Mutating a nanobody against a phage protein

The target was a phage protein, with this sequence: MALTKINVEIFVEMYDCECCGAYDTVSVTDDKGNDWYYDGHFGGTNCPFPIKTYSIRETKKNARKWYRENGFDAKISVSDKRM

The starting nanobody, numbered sequentially along its chain, was: QVQLQESGGGLVQAGGSLRLSCATSTHLSSDEAMAWFRQAPGKEREFVAVLDIGDGSTDYANSVKNRFTISRDNAKNTVYLQMNSLKPEDTAVYYCAAETYVYDGGTSEYDWNWGQGTQVTVSS

In silico complex, binder last:
Amino acid sequence: MALTKINVEIFVEMYDCECCGAYDTVSVTDDKGNDWYYDGHFGGTNCPFPIKTYSIRETKKNARKWYRENGFDAKISVSDKRM
Amino acid sequence: QVQLQESGGGLVQAGGSLRLSCATSTHLSSDEAMAWFRQAPGKEREFVAVLDIGDGSTDYANSVKNRFTISRDNAKNTVYLQMNSLKPEDTAVYYCAAETYVYDGGTSEYDWNWGQGTQVTVSS
């Protein structure tokens, strides 16, 4: 199946809530208007592929697989502000 | 910048086997992957197989699953595509691809770098 190029941005951030402790959030956006979010505080996500905040490599691999299965050849940018 | 050279293509009868090789000019990091794509005449390039350098995991297009195997020789910076039970529909130019990234101001960009391709022709 032919694949369409798509740009994907993954943005990772850590929030340190005084009452809740530290937790991670991840935002995933792309050229087709998808805008997905992972909330480490409540564990909620609308992202269709697994997000592993402890492994950017695994998250990138999961994203690339999902986009490929959906007809896209993803160019992935990862910004990890926790670093 | 990684440079890729495919080899091992040729003419083979249906049901036969062929092994493609792809040599890379540099060692790939654990954050990167190697893949094979193919392009048949008059068609767009399609995904064939991918190998994750970090954990060795693989994935395949449904059309080649259980017939093709991607593998790697860590000592030689070389990835292989073993193609068994070949069909005329597998006729294509096969491209090796290496995923690389550029780090810029806290952002890592990942994209494929392509070789020149090697022709595989499967006769009936």
């Amino acid at each position: 199946m032919a694949l369409t190029k798509i740009n994907v941005e993954i943005f990772v951030e850590m929030y340190d809530c005084e009452c809740c402790g530290a937790y991670d959030t991840v935002s995933v956006t792309d050229d087709k208007g998808n805008d997905w979010y992972y909330d480490g505080h409540f564990g909620g996500t609308n992202c269709p592929f697994p997000i592993k905040t402890y492994s950017i490599r695994e998250t990138k691999k999961n994203a690339r697989k999902w986009y490929r299965e959906n007809g896209f050849d993803a160019k992935i940018s990862v910004s990890d502000k926790r670093m | 910048q990684v440079q890729l050279q495919e080899s091992g293509g040729g003419l083979v009868q249906a049901g036969g086997s062929l092994r493609l090789s792809c040599a890379t000019s540099t060692h790939l990091s654990s954050d990167e992957a190697m893949a094979w794509f193919r392009q048949a005449p008059g068609k767009e390039r399609e995904f064939v197989a991918v190998l994750d350098i970090g954990d060795g995991s693989t994935d395949y297009a449904n059309s080649v699953k259980n017939r093709f195997t991607i593998s790697r020789d860590n000592a030689k910076n070389t990835v292989y595509l073993q193609m068994n039970s070949l069909k005329p529909e597998d006729t294509a130019v096969y491209y090796c691809a290496a995923e690389t990234y550029v780090y810029d101001g806290g952002t890592s960009e990942y994209d494929w770098n392509w070789g020149q391709g090697t022709q595989v022709t499967v006769s009936s």

All structures and outcomes here are computed predictions, not measurements.

The first variant, serine 108 to leucine in the binder's CDR3, was predicted to be a better binder. Both residues made a backbone hydrogen bond to the target's Val78, and leucine added no contact of its own. Elsewhere, binder Asp31 settled against target Arg57, but the contacts did not clearly explain the gain. This variant became the incumbent.

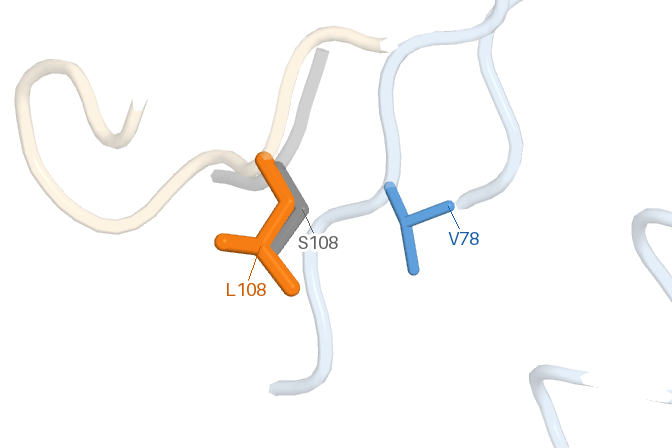
Serine 108 to leucine near target Val78, with the old side chain gray, the new one orange and the target's residues blue. Here and below, any dashes link polar atoms that lie close in one sampled model; a bond that most other predictions lack is treated as absent in the text.

Within CDR2, changing aspartate 55 to tyrosine and aspartate 59 to leucine sharply decreased predicted affinity, and the variant could not be placed reliably. Asp55 had formed salt bridges with the target's Arg57 and Lys61, and Asp59 with its Lys65 and Arg68. Removing two acids from this basic helix was a plausible cause.

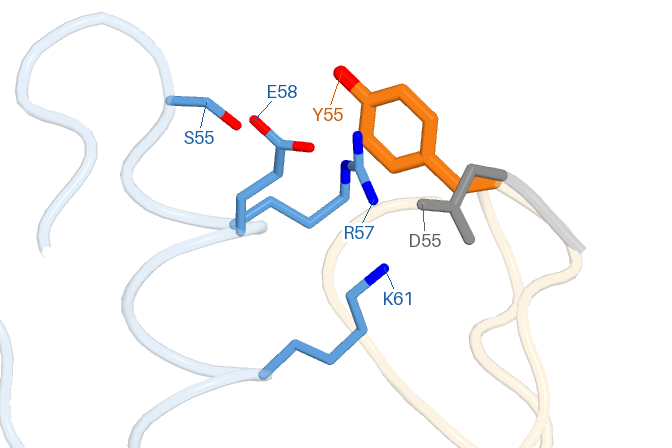
Aspartate 55 to tyrosine, overlaid on the earlier pose, with target Arg57, Glu58 and Lys61.

With glutamate 109 to threonine in CDR3, the binder was expected to grip the target better. A salt bridge to the target's Lys75 gave way to packing against that lysine and a hydrogen bond to its Ser77. Threonine is short, branched and favors extended backbones, which may have suited this target strand. The mutation was kept.

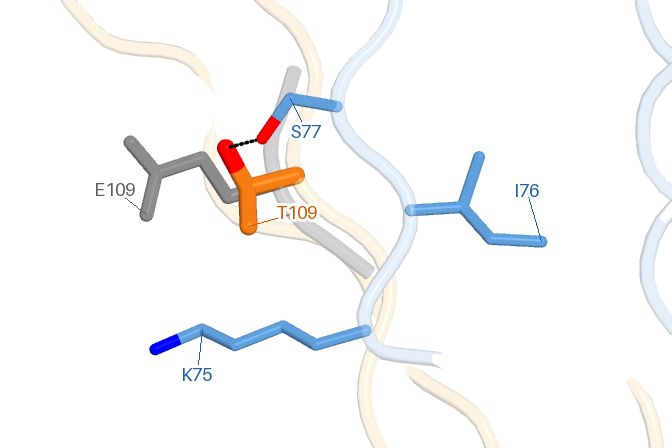
Glutamate 109 to threonine, with target Lys75, Ile76 and Ser77.

Upon mutating aspartate 31 to glutamate in CDR1 and aspartate 52 to tryptophan in CDR2, the complex was predicted to form about as readily. Glu31 lost the old contacts with the target's Arg57 and Lys60. Trp52 still lay against target Lys61 but gave up a salt bridge to Arg57, while binder Glu32 gained one, perhaps compensating. The incumbent stayed.

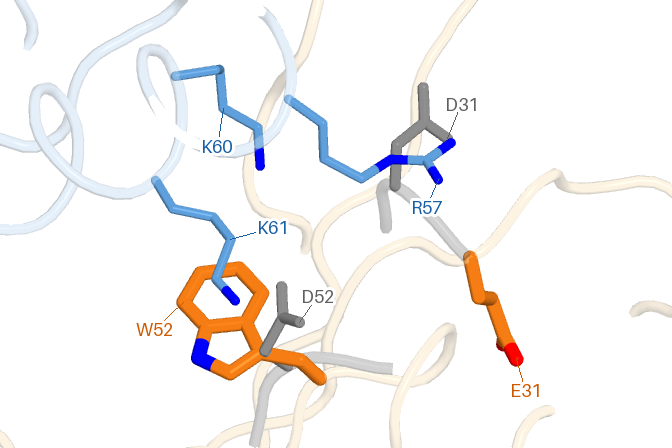
Aspartate 52 to tryptophan and aspartate 31 to glutamate, with target Arg57, Lys60 and Lys61.

Aspartate 31 to tryptophan, with tyrosine 110 to phenylalanine in CDR3, gave what was predicted to be a better binder. Trp31 made no steady contact, while Phe110 kept tyrosine's packing against the target's Lys60 and Val78 and its backbone bonds to Arg64 and Ile76. The hydroxyl thus looked dispensable, though neither mutation could be credited alone. Both were carried forward.

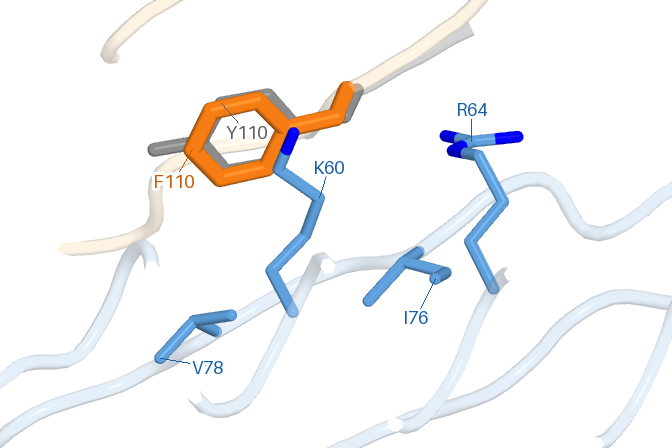
Tyrosine 110 to phenylalanine, with target Lys60, Arg64, Ile76 and Val78.

Changing isoleucine 53 to tryptophan in CDR2 and aspartate 111 to glutamine in CDR3 increased predicted affinity. Position 53 had no steady target contact either way, and Gln111 lost a salt bridge to the target's Lys5, only grazing Ala74 and Lys75. However, binder Trp31 now rested against target Ile56 and Arg57, and the backbone of binder Ser30 bonded to Arg57. The gain may have come indirectly through CDR1. This became the incumbent.

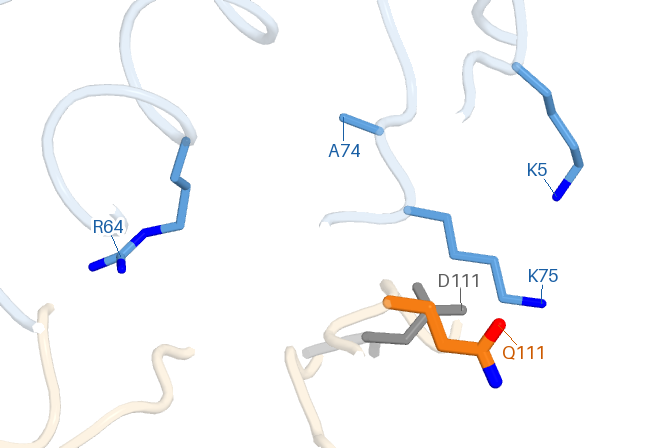
Aspartate 111 to glutamine, with target Lys5, Arg64, Ala74 and Lys75.

With alanine 33 to aspartate in CDR1 and threonine 109 to phenylalanine, the modelled grip was far worse, and no dependable arrangement emerged. Ala33 had only brushed the target's Arg64. Phenylalanine could not supply threonine's hydrogen bond to target Ser77, but the new charge at 33 might equally have been responsible.

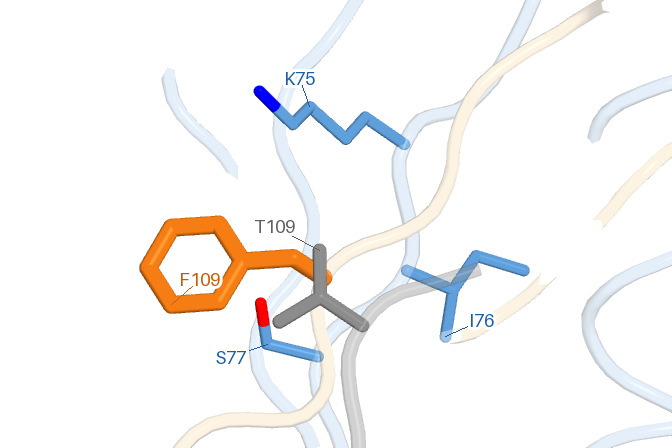
Threonine 109 to phenylalanine, overlaid on the earlier pose, with target Lys75, Ile76 and Ser77.

Upon returning phenylalanine 110 to tyrosine and mutating glutamine 111 to valine, the complex was expected to form far less readily. Locally, little explained this: Tyr110 kept the ring's contacts, and Val111 leaned on the target's Lys75. Farther away, binder Ser30 lost its bond to target Arg57, and Trp31 came away from Ile56 and Arg57, again suggesting that CDR1's seating mattered.

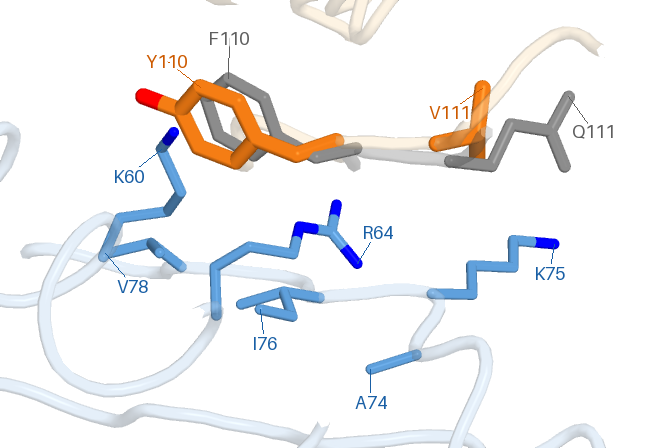
Phenylalanine 110 to tyrosine and glutamine 111 to valine, with target Lys60, Arg64, Lys75, Ile76 and Val78.

Phenylalanine 110 to valine, on its own, was predicted to be a far worse binder, with its placement left uncertain. The ring had reached both Lys60 on the target's helix and Val78 on its strand. Valine is also hydrophobic, but was probably too short to span them.

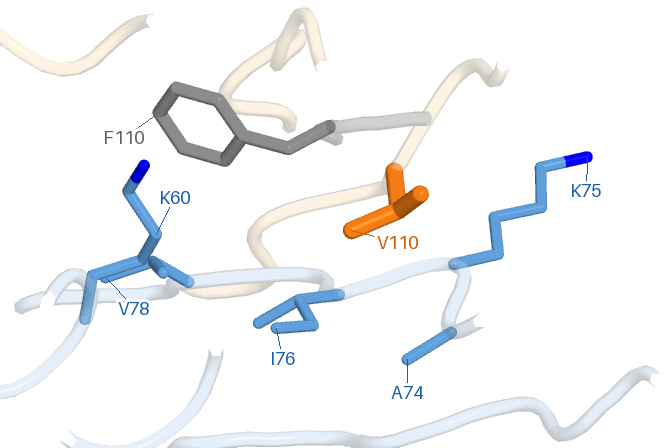
Phenylalanine 110 to valine, overlaid on the earlier pose, with target Lys60, Ile76 and Val78.

Changing aspartate 59 to leucine and leucine 108 to tyrosine greatly decreased predicted affinity and left no trustworthy model of the complex. Leucine could not replace the salt bridges to the target's Lys65 and Arg68, and a ring at 108 might have disturbed the backbone pairing with its Val78. Both variants containing Leu59 fared badly, implicating that mutation without isolating it.

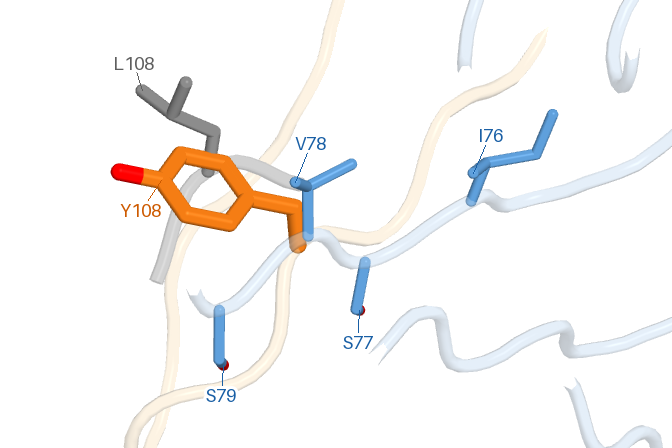
Leucine 108 to tyrosine, overlaid on the earlier pose, with target Ile76, Ser77, Val78 and Ser79.

With aspartate 52 to glycine, the binder was expected to grip far worse, and its position was unresolved. Asp52 had paired with the target's Arg57 and Arg64 and lain against Lys61. Since tryptophan had been tolerated here in an earlier double mutation, lost packing or a looser loop may have mattered more than charge alone.

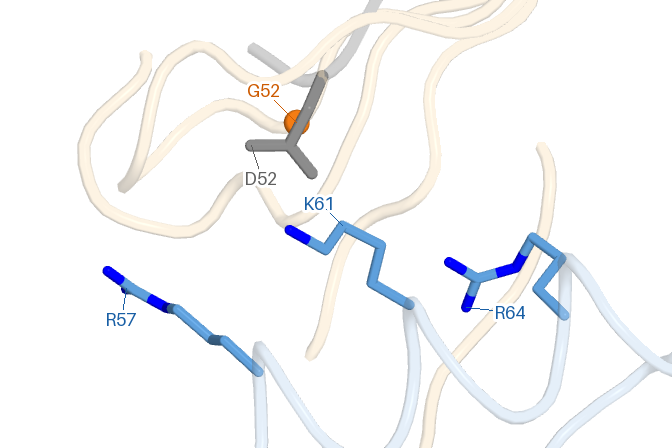
Aspartate 52 to glycine, with target Arg57, Lys61 and Arg64.

Upon mutating serine 30 to aspartate in CDR1 and glutamate 99 to isoleucine in CDR3, the complex was predicted to form far less readily, in no reliable orientation. Ser30 had bonded to the target's Arg57 through its backbone, whereas Glu99 had used its charge to engage Lys60 and Arg64. Losing those salt bridges seemed the likelier cause.

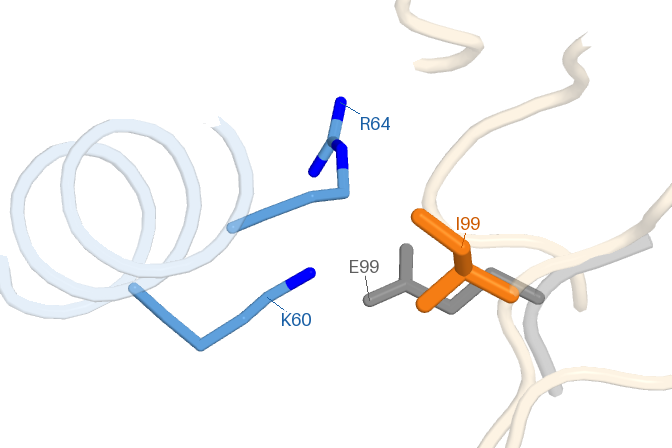
Glutamate 99 to isoleucine, overlaid on the earlier pose, with target Lys60 and Arg64.

Serine 30 to arginine, with phenylalanine 110 to serine, was computed to be a far worse binder and could not be positioned with confidence. Serine removed the ring between the target's Lys60 and Val78, as valine had. Arg30 also brought positive charge toward target Arg57, which may have added repulsion.

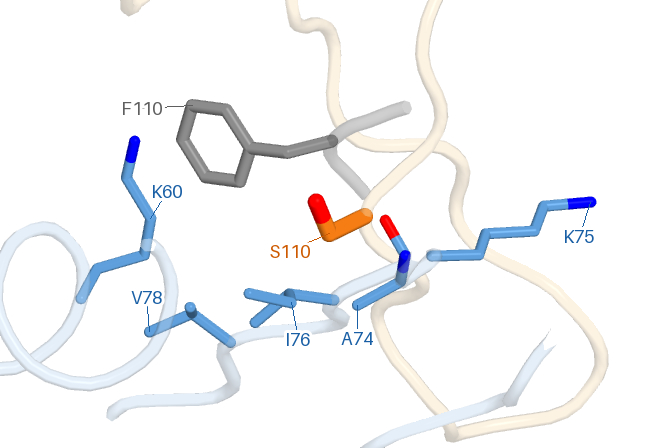
Phenylalanine 110 to serine, overlaid on the earlier pose, with target Lys60, Ile76 and Val78.

Changing aspartate 55 to glutamate and leucine 108 to isoleucine decreased predicted affinity. Glu55 kept the salt bridges to the target's Arg57 and Lys61, but the longer acid came near its Glu58. Ile108 kept the backbone bond and pressed against target Val78, while binder Phe110 lost contact with that valine. Either repulsion or displacement of the ring could have been the cost.

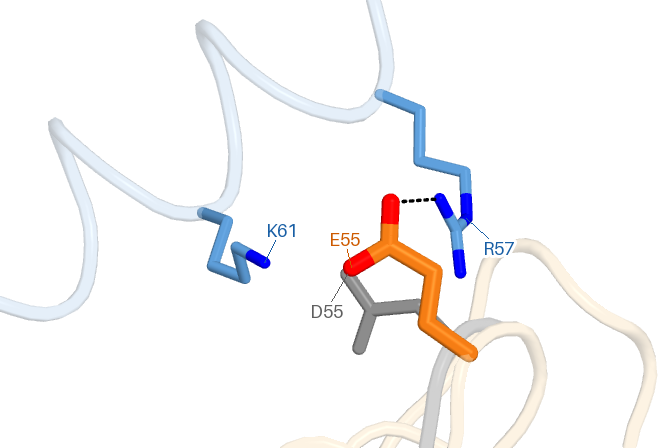
Aspartate 55 to glutamate, with target Arg57 and Lys61.

With threonine 109 to glycine and tryptophan 112 to valine, both in CDR3, the expected grip was far worse, and no binding mode was convincing. Thr109 had engaged the target's Lys75 and Ser77, and Trp112 had lain against its Arg64. Aromatic rings suit arginine's flat charged group, and glycine loosens strands, so both losses may have contributed.

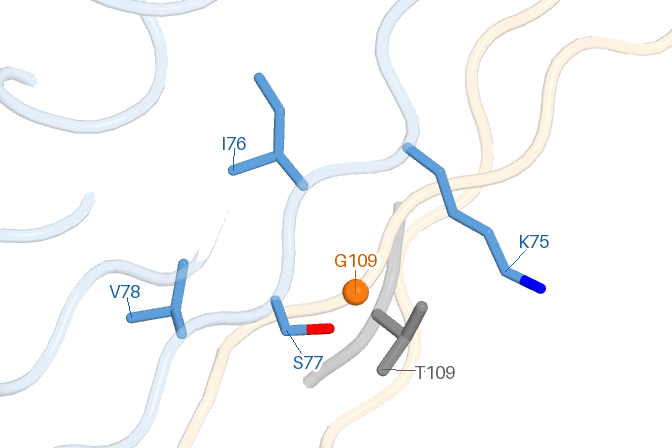
Threonine 109 to glycine, overlaid on the earlier pose, with target Lys75, Ile76 and Ser77.

Upon mutating serine 30 to alanine and glycine 106 to asparagine in CDR3, the complex was predicted to form less readily. Ala30 merely grazed the target's Arg57, without the backbone bond. Asn106 extended glycine's faint contacts with target Val78 and Ser79 to Asp80 and Lys81, but secured nothing firm. Binder Asp52 also lost its salt bridge to target Arg64, so a weaker hold on the helix was one possible explanation.

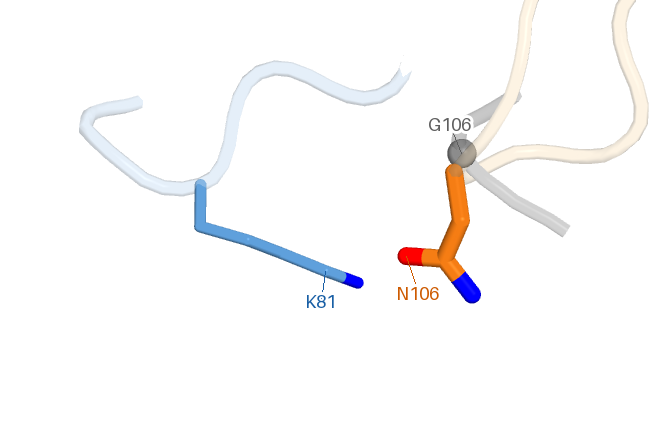
Glycine 106 to asparagine, with target Lys81.

Serine 57 to glutamine in the binder's CDR2 was predicted to be a neutral change. Both side chains hydrogen-bonded to the target's Lys61, suggesting that either polar residue could serve. The incumbent was retained.

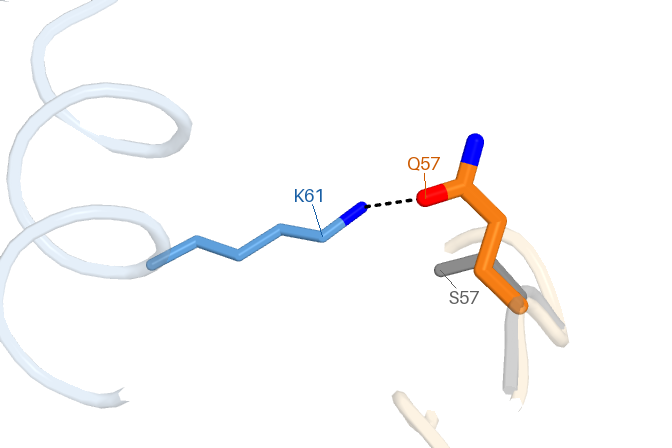
Serine 57 to glutamine, with target Lys61.

Reverting tryptophan 31 to aspartate sharply decreased predicted affinity. Aspartate kept the backbone bond to the target's Lys60 and formed a salt bridge with Arg57, but lost the ring's packing against Ile56, Arg57 and Lys60. Binder Phe110 also left target Val78. In this background, covering the nonpolar parts of those helix residues appeared to be worth more than another charge pair.

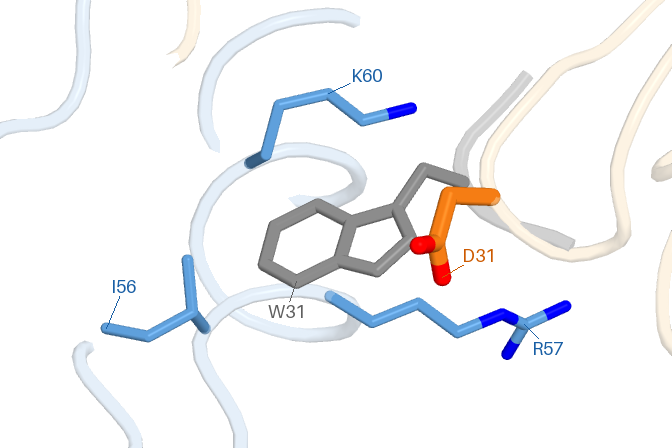
Tryptophan 31 to aspartate, with target Ile56, Arg57 and Lys60.

The best design carried Trp31, Trp53, Leu108, Thr109, Phe110 and Gln111. It was predicted to bind far better than the starting nanobody, with a confidently modelled interface.

Its sequence was: QVQLQESGGGLVQAGGSLRLSCATSTHLSSWEAMAWFRQAPGKEREFVAVLDWGDGSTDYANSVKNRFTISRDNAKNTVYLQMNSLKPEDTAVYYCAAETYVYDGGTLTFQWNWGQGTQVTVSS

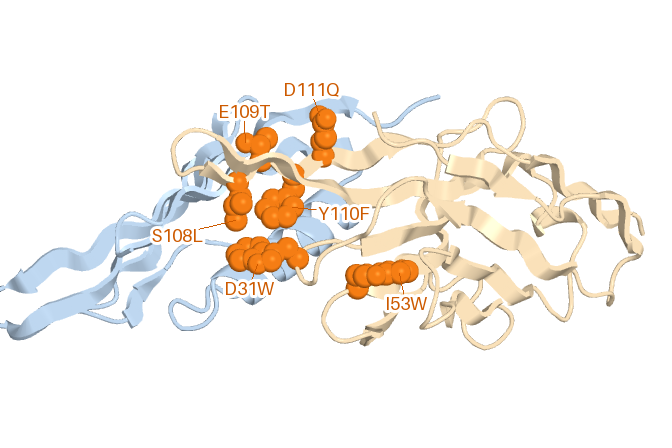
The final complex, with the target pale blue, the binder pale orange and side chains that differ from the start as orange spheres.

The predictions favored a binder that held the target's basic helix and a strand together. Against the helix, they favored acids at binder positions 52, 55, 59 and 99, facing target Arg57, Lys60, Lys61, Arg64, Lys65 and Arg68, though only position 52 was changed alone. Aromatic packing complemented these charges: Trp31 covered target Ile56, Arg57 and Lys60, and Trp112 met Arg64. Binder position 57 accepted either polar side chain tried.

Along the strand, they favored backbone pairing from binder Leu108 and Phe110 to target Val78 and Ile76, threonine at 109 for target Ser77, and a ring at 110 reaching from helix to strand. They argued against shrinking positions 31 or 110 and against glycine at 52. Less certainly, since these came in pairs, they disfavored replacing the acids at 55, 59 or 99 with hydrophobic residues, and changes that loosened CDR1 from the helix.